# Nanobody variants against a bacterial ATP-binding protein

The target is a bacterial ATP-binding protein.

Target sequence: MHILKIKSEITNISQVESLIDNVCADLNISEDLYGNILIAVTEAANNAIVHGNAQNADKGVEFIVDRLNNELVFSVTDEGNGFDYDQLPDPTAPENIEKPDGRGIFLMKNLSDKIEFLENGSKVNITFALHE

Starting nanobody, numbered sequentially along the chain: QVQLVESGGALVQPGGSLRLSCAASGRTFGILLLRWYRQAPGKEREWVAYISFIRGYSLYEDSVKGRFTISRDDARNTVYLQMNSLKPEDTAVYYCAAYVFENNKVKTYWGQGTQVTVSS

In silico complex, binder last:
Amino acid sequence: MHILKIKSEITNISQVESLIDNVCADLNISEDLYGNILIAVTEAANNAIVHGNAQNADKGVEFIVDRLNNELVFSVTDEGNGFDYDQLPDPTAPENIEKPDGRGIFLMKNLSDKIEFLENGSKVNITFALHE
Amino acid sequence: QVQLVESGGALVQPGGSLRLSCAASGRTFGILLLRWYRQAPGKEREWVAYISFIRGYSLYEDSVKGRFTISRDDARNTVYLQMNSLKPEDTAVYYCAAYVFENNKVKTYWGQGTQVTVSS
């Protein structure tokens, strides 16, 4: 289990990338799965910073990484008042396809094996199957 | 598929500057992000700078913040790494890597590398 807390500043996503690199190296993650994890988890970090905490540097984002059997789970928790991801612009609507927020959610859903939005949107679990 | 070619590596004195180029060709519209990595002799490869094609922001490893700047030129399909105030510890082979959304997954493409040497 790995734990990382960062302040809600975009530049601190670099620490998330270092966390991902360390976890994936420890588990000998394939290059293809690594890319999926990198994109999905950094988009989740961006959403937590921008939408969850509104870039308020007094608020943090917590990353917990767990392996449960053959699954790797990234839990991303912000300190916002709860943000309903269902209230974000529809990422498939024509006017939203070009927007970063819609593309980011699309990528998180499509690159992971499972995604769960919890605590009224202040926590997301992103699951990747470790293939045998 | 995407092909990447790095250029601009050279021998420079401490305090000098270099600009590295990573020229992308092929199906470049799918690039989600591009990272510069470096690998010094006897060391593991480490990321240096990052530019998101999704969000447009740039990130830097702590040891290069304020000295290195990553940028892109869409017209030339090229990403640059401007390296200022170079130090001997920046000596390494520098690689670019593109993370491309392809067939509903991310595929990673690497360049061949360009050597940067900062001599004392």
């Amino acid at each position: 289990m790995h734990i990382l807390k960062i302040k809600s500043e975009i530049t601190n996503i670099s620490q998330v990338e270092s966390l991902i690199d360390n976890v994936c190296a420890d588990l000998n993650i394939s290059e293809d799965l690594y890319g999926n994890i990198l994109i999905a988890v950094t988009e989740a970090a961006n959403n937590a910073i921008v939408h969850g905490n509104a870039q308020n540097a007094d608020k943090g984002v917590e990353f917990i990484v767990d392996r449960l059997n053959n699954e790797l789970v990234f839990s991303v928790t912000d300190e916002g008042n709860g943000f309903d991801y269902d209230q974000l612009p529809d990422p498939t609507a024509p006017e939203n396809i070009e927007k970063p927020d819609g593309r980011g959610i699309f990528l998180m859903k499509n690159l992971s094996d499972k995604i769960e939005f919890l605590e009224n949107g202040s926590k997301v679990n992103i699951t990747f199957a470790l293939h045998e | 598929q995407v092909q990447l070619v790095e250029s601009g590596g050279a021998l420079v004195q401490p305090g000098g500057s270099l600009r590295l180029s990573c020229a992308a060709s092929g199906r470049t519209f799918g690039i989600l992000l591009l990272r510069w990595y470096r690998q010094a002799p006897g060391k593991e490869r480490e990321w240096v700078a990052y530019i998101s094609f999704i969000r447009g922001y740039s990130l830097y490893e702590d040891s290069v913040k304020g000295r290195f700047t990553i940028s892109r030129d869409d017209a030339r399909n090229t990403v640059y790494l401007q390296m200022n105030s170079l130090k001997p510890e920046d000596t390494a082979v520098y690689y670019c890597a593109a993370y491309v959304f392809e067939n509903n997954k991310v595929k990673t493409y690497w360049g061949q590398g360009t050597q940067v040497t900062v001599s004392s």

All structures and binding effects here are computed predictions, not measurements.

## The arginines of CDR1 and CDR2 and their surroundings

The Arg35Tyr variant, in CDR1, is predicted to bind more loosely than the parent sequence, here the starting nanobody. Arg35 forms salt bridges with target Glu17 and Asp21, hydrogen-bonds to Tyr34 and rests against Leu38. Tyrosine still reaches Leu38 and hydrogen-bonds to Glu17, but it has no charge to pair with the carboxylates, which probably explains the loss.

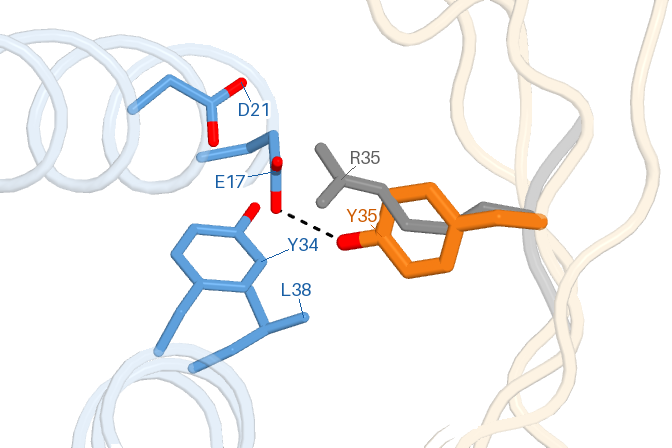
Arg35Tyr, with the old side chain in gray, the new one in orange, and target Glu17, Asp21, Tyr34 and Leu38 in blue. Each close-up shows one of several predicted models, with close polar atoms joined by dashes; only those that persist from model to model count as bonds in the text.

With Arg55Ser in CDR2 and Val106Leu in CDR3, the modelled complex seems far more loosely bound. Arg55 pairs with target Glu43 and Asp101 and hydrogen-bonds to Asn46 and Asn47, whereas serine only grazes Asn46. Leucine keeps valine's packing against target Gly35, Asn36, Ile39 and Leu111, but the backbone hydrogen bond to Asn36 disappears. Either mutation, or both, could be responsible.

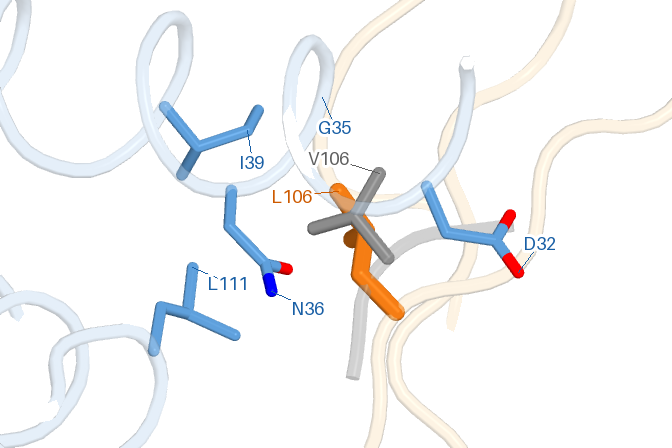
Val106Leu beside target Asp32, Gly35, Asn36, Ile39 and Leu111.

The Arg35Asp variant, modelled with the target, appears to be a much weaker binder. It cannot be placed reliably, so there are no new contacts to read. A carboxylate facing target Glu17 and Asp21 would presumably be repelled where arginine is attracted.

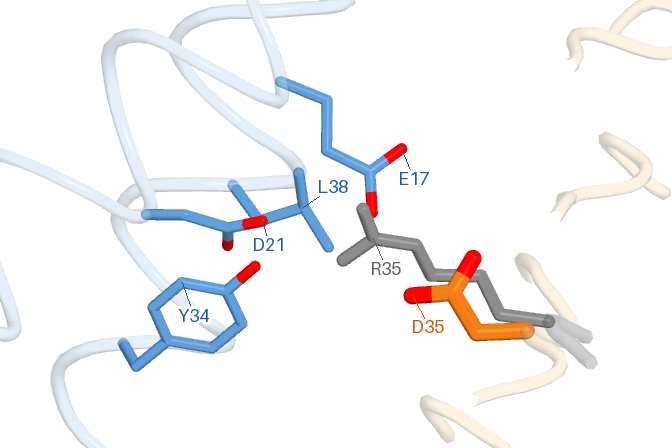
Arg35Asp with target Glu17, Asp21, Tyr34 and Leu38.

Introduced into CDR2, Leu59His is a predicted setback for binding. Leucine lies against target Ile10, Thr11 and Ile13, and histidine retains only the isoleucines. Binder Tyr50 gains a hydrogen bond to target Glu17, while binder Arg55 loses its polar links to target Asn46 and Asp101. The polar ring may sit poorly on this largely aliphatic patch.

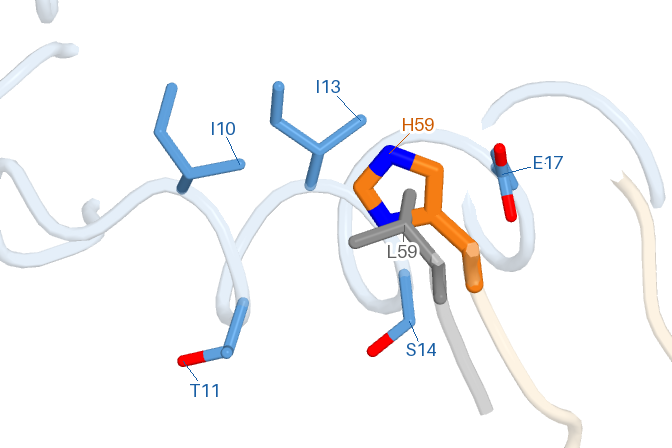
Leu59His beside target Ile10, Thr11, Ile13, Ser14 and Glu17.

The variant combining Arg35His and Arg55Phe is expected to bind far more loosely than the parent sequence. Its placement on the target is too uncertain to assign contacts. Both salt-bridging arginines are gone, and the single mutations at position 35 suggest that losing that one could account for much of the effect.

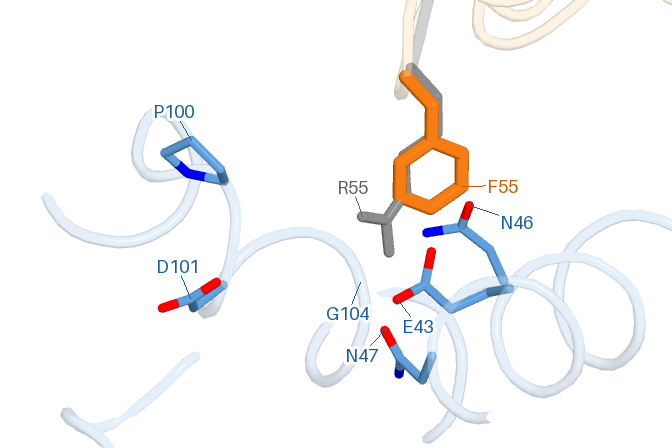
Arg55Phe with target Glu43, Asn46, Asn47, Pro100 and Asp101.

## The CDR3 face and neighbouring CDR1

With Thr108Ile in CDR3, the computed complex seems more tightly bound, and the mutation joins the parent sequence. Threonine touches only target Glu31, while isoleucine extends along the helix to Tyr34 and Gly35. The larger nonpolar side chain probably buries more of that surface. Smaller shifts accompany it: binder Trp47 gains a hydrogen bond to target Ser18, binder Arg55 gains one to the backbone of target Pro100, and binder Ile54 trades target Leu107 for Arg103.

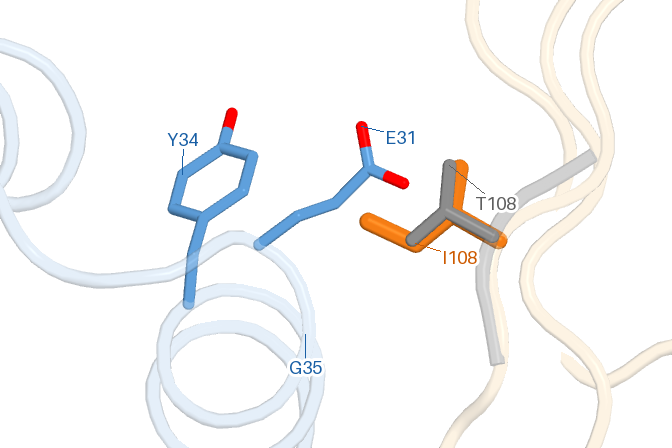
Thr108Ile beside target Glu31, Tyr34 and Gly35.

Modelled on the target, the variant carrying Leu32Phe in CDR1 and Asn104Phe in CDR3 looks like a weaker binder than the new parent sequence. Leu32 sits against target Ile39 and Leu107, but its replacement finds no lasting partner. Phe104 does more than the asparagine, meeting target Phe106 and Asn110 and making a backbone hydrogen bond to the latter. The lost leucine packing may outweigh this, though neither mutation is tested alone.

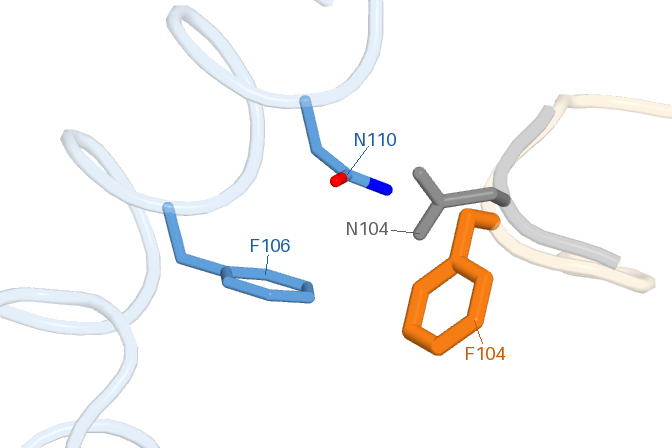
Asn104Phe beside target Phe106 and Asn110.

In this binder, Ile108Lys is computed to set binding back. Lysine touches target Glu31 without forming a salt bridge and gives up Tyr34 and Gly35. Binder Arg35 also loses target Asp21 and Leu38, and binder Tyr37 loses its hydrogen bond to target Tyr34. Despite the nearby acid, this position seems to reward nonpolar coverage over positive charge.

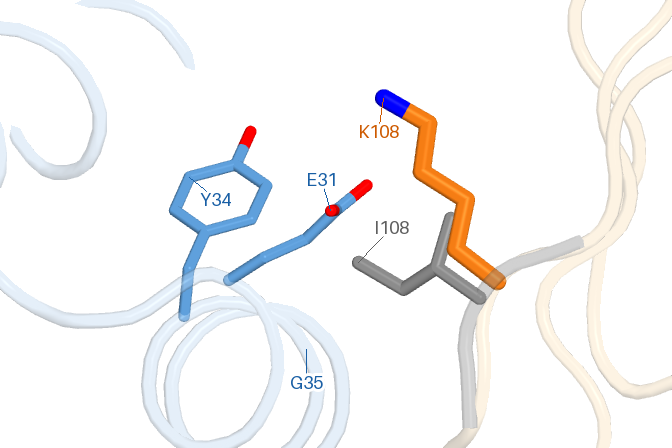
Ile108Lys with target Glu31, Tyr34 and Gly35.

The Phe29Ser variant, in CDR1, is predicted to bind more tightly than the parent sequence and is carried forward. Neither side chain makes sustained contact with the target. The only contact changes are that binder Arg55 loses its hydrogen bond to target Asn46 and its salt bridge to Asp101, so the contacts do not explain the gain.

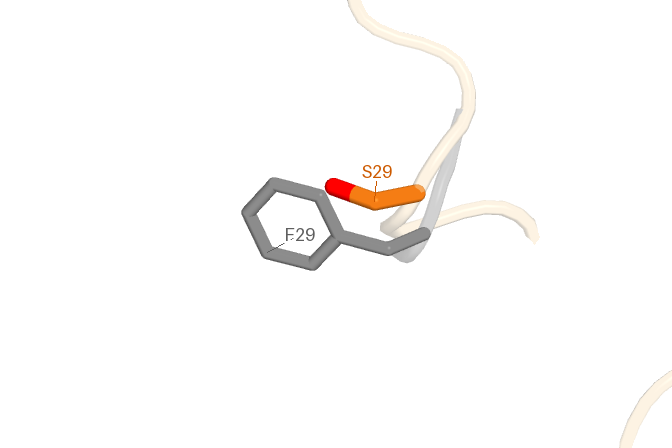
Phe29Ser, with no target residue near enough to be drawn.

With Leu33Val in CDR1 and Tyr99Phe in CDR3, the modelled complex seems more tightly bound, and both mutations enter the parent sequence. Valine keeps target Ile39 but lets go of Leu38. Phe99 adds target Tyr34 and Ile39 to tyrosine's contacts with Gly35 and Leu38. A smaller neighbour and a ring without its hydroxyl may fit this hydrophobic stretch of helix better, but their contributions cannot be separated.

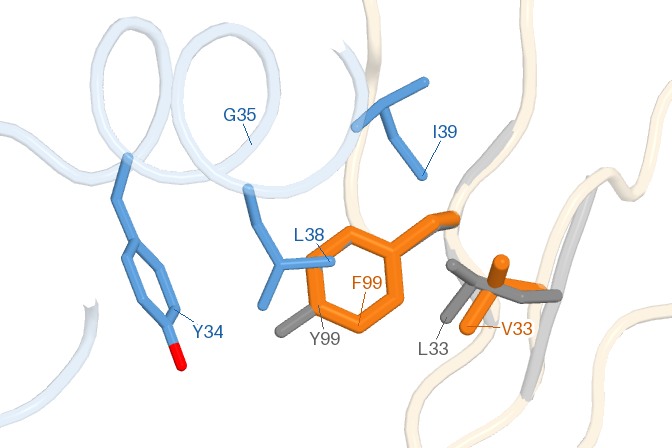
Tyr99Phe and Leu33Val beside target Tyr34, Gly35, Leu38 and Ile39.

## Around target Glu17 and Glu43

The variant with Tyr50Val and Arg55Lys, both in CDR2, appears no different as a binder when modelled, so the parent sequence stands. Tyr50 lies against target Glu17 and Thr42, whereas valine scarcely reaches Glu17. Lysine preserves the salt bridge to target Glu43 and the packing against Asn46, though not the hydrogen bond to Pro100. The tyrosine's contacts seem dispensable in this combination.

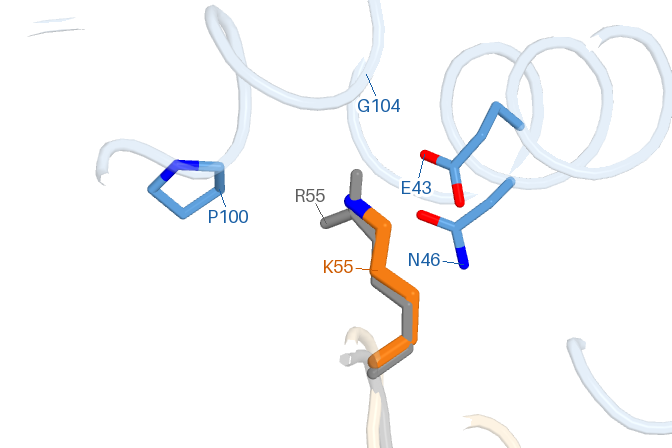
Arg55Lys with target Glu43, Asn46, Pro100 and Gly104.

Introduced together into CDR2, Phe53Tyr and Arg55Glu are predicted to be neutral for binding and are not kept. Neither aromatic residue at position 53 engages the target consistently. Glu55 still lies against target Asn46, but puts a negative charge near Glu43 where there was a salt bridge. Tolerance of this reversal suggests that the bridge contributes little, and makes Val106Leu the likelier culprit in its earlier pairing with Arg55Ser, although serine's short reach could also matter.

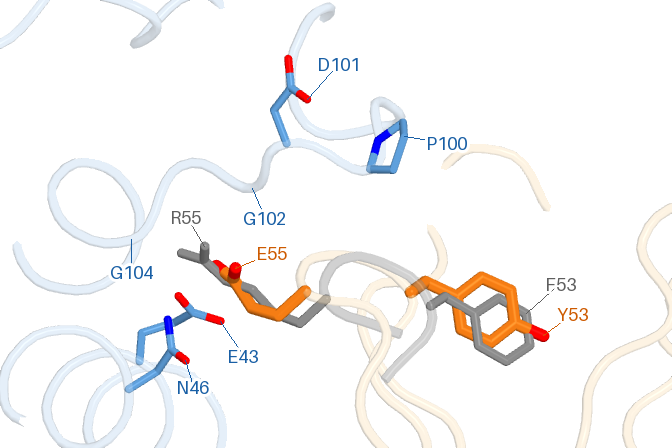
Arg55Glu and Phe53Tyr with target Glu43, Asn46, Pro100 and Asp101.

The Arg35Phe variant is expected to bind far more loosely than the parent sequence. Phenylalanine retains only the contact with target Leu38, losing the salt bridges to Glu17 and Asp21 and the hydrogen bond to Tyr34. Unlike tyrosine, it cannot even donate a hydrogen bond to Glu17. Bulk alone apparently cannot replace the guanidinium group at this acidic site.

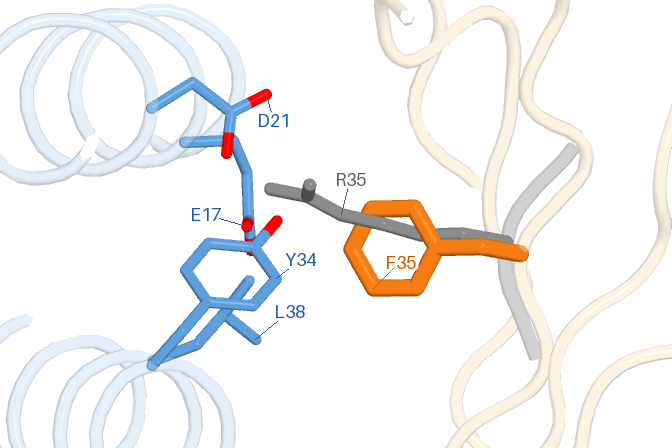
Arg35Phe with target Glu17, Asp21, Tyr34 and Leu38.

## Packing along CDR2 and CDR3

With Ile54Asp in CDR2, the computed complex seems just as tightly bound, and the parent sequence is unchanged. Isoleucine leans on target Arg103. Aspartate keeps that contact and adds a salt bridge, but also approaches the like charge of target Glu43, so attraction and repulsion may roughly cancel.

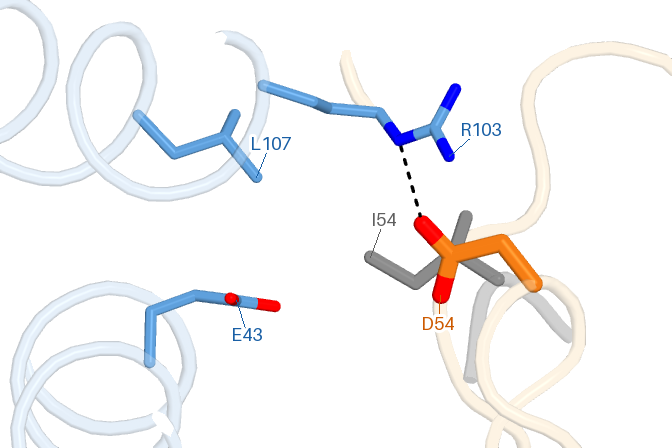
Ile54Asp beside target Glu43, Arg103 and Leu107.

Modelled in the complex, the Leu59Gly variant seems to bind about as well as the parent sequence and is not retained. Leucine here spans target Thr11, Ile13, Ser14 and Glu17, while glycine merely brushes Ser14. Binder Tyr60 gains a backbone hydrogen bond to target Ser14 and binder Trp47 reaches target Asp21, perhaps compensating. The earlier histidine result may therefore reflect an awkward ring more than a need for leucine.

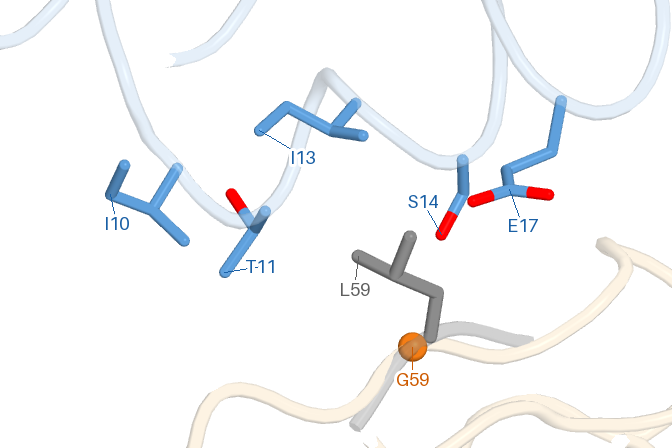
Leu59Gly with target Ile10, Thr11, Ile13, Ser14 and Glu17.

Placed in the parent sequence, Ile54Tyr is a neutral change for predicted binding and is left out. Tyrosine keeps target Arg103, adds packing against Glu43 and Leu107, and hydrogen-bonds to Glu43. The added contacts bring no evident benefit, which suggests that little depends on this side chain.

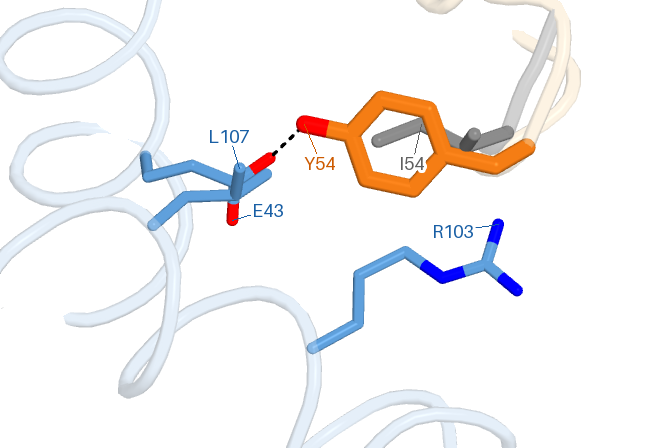
Ile54Tyr beside target Glu43, Arg103 and Leu107.

The CDR3 variant pairing Phe99Val with Val106Phe is predicted to bind much more loosely than the parent sequence. Val99 holds only target Ile39, giving up Tyr34, Gly35 and Leu38. Phe106 keeps target Leu111 and reaches Leu107 and Asn110, but leaves Gly35, Asn36 and Ile39 and loses the backbone hydrogen bond. Binder Leu32 and Phe101 lose hydrophobic contacts too. Exchanging the large and small residues preserves composition, so the loss probably comes from shape.

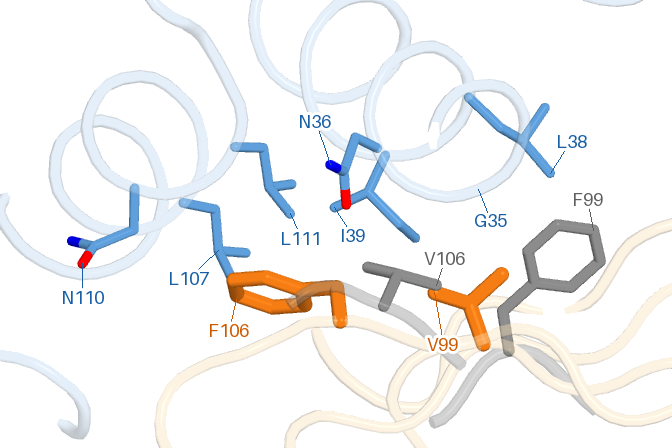
Val106Phe and Phe99Val with target Gly35, Asn36, Leu38, Ile39, Leu107, Asn110 and Leu111.

With Ile54Arg and Arg55Lys, the modelled complex seems as tightly bound as before, and neither mutation is kept. Both new residues form salt bridges with target Glu43. Arg54 takes over the hydrogen bond to the backbone of target Pro100, and Lys55 hydrogen-bonds to target Asn46. Arg54 also sits near the positive charge of target Arg103, which may offset any gain.

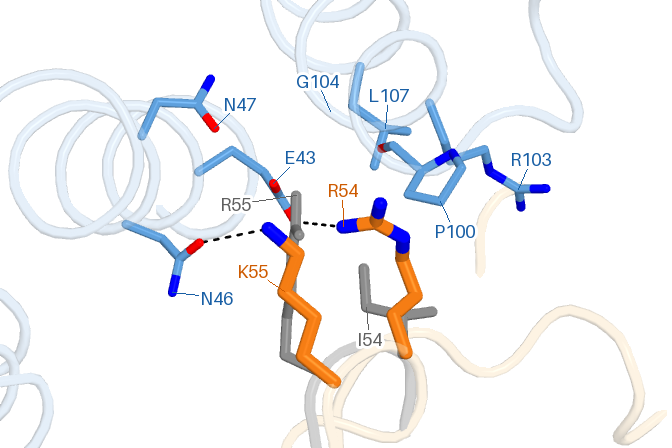
Ile54Arg and Arg55Lys with target Glu43, Asn46, Pro100, Arg103 and Leu107.

## The whole interface

The best design of the series carries Phe29Ser, Leu33Val, Tyr99Phe and Thr108Ile. It is predicted to bind far better than the starting nanobody, and its interface is modelled with confidence.

Final sequence: QVQLVESGGALVQPGGSLRLSCAASGRTSGILVLRWYRQAPGKEREWVAYISFIRGYSLYEDSVKGRFTISRDDARNTVYLQMNSLKPEDTAVYYCAAFVFENNKVKIYWGQGTQVTVSS

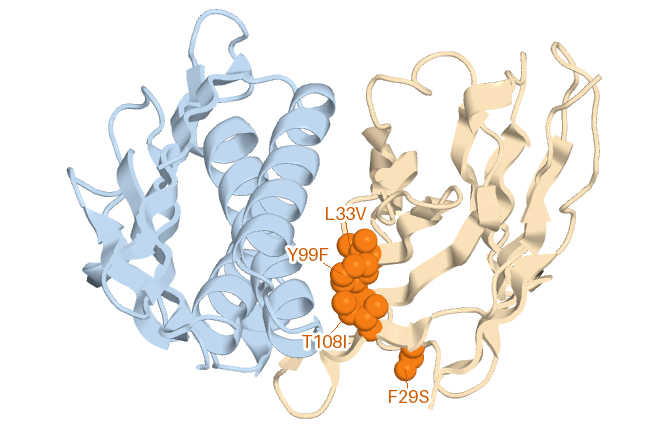
The final complex, with the target in pale blue, the binder in pale orange and the side chains that differ from the start as orange spheres.

The predictions most clearly favor arginine at binder position 35, pairing with target Glu17 and Asp21 and hydrogen-bonding to Tyr34. Tyrosine, phenylalanine and aspartate each weaken computed binding there.

They also favor closely fitted nonpolar side chains along the target helix from Glu31 to Ile39: isoleucine at binder position 108, phenylalanine at 99 together with valine at 33, valine at 106 and leucine at 32. Binder Phe101 extends this surface onto target Phe106, Leu107 and Leu111, though it is never varied. Lysine at 108 is best avoided, as are larger residues at 32 or 106 and a smaller one at 99, although these size preferences rest on paired mutations.

CDR2 appears more permissive. Binder position 54 accepts acidic, aromatic and basic side chains, 55 accepts either charge in the combinations tried, and 59 tolerates glycine but not histidine. Away from the contacts, serine is favored over phenylalanine at 29 for no visible reason. Overall, the predictions favor keeping Arg35 and fitting the hydrophobic helix surface over adding polar contacts around target Glu43.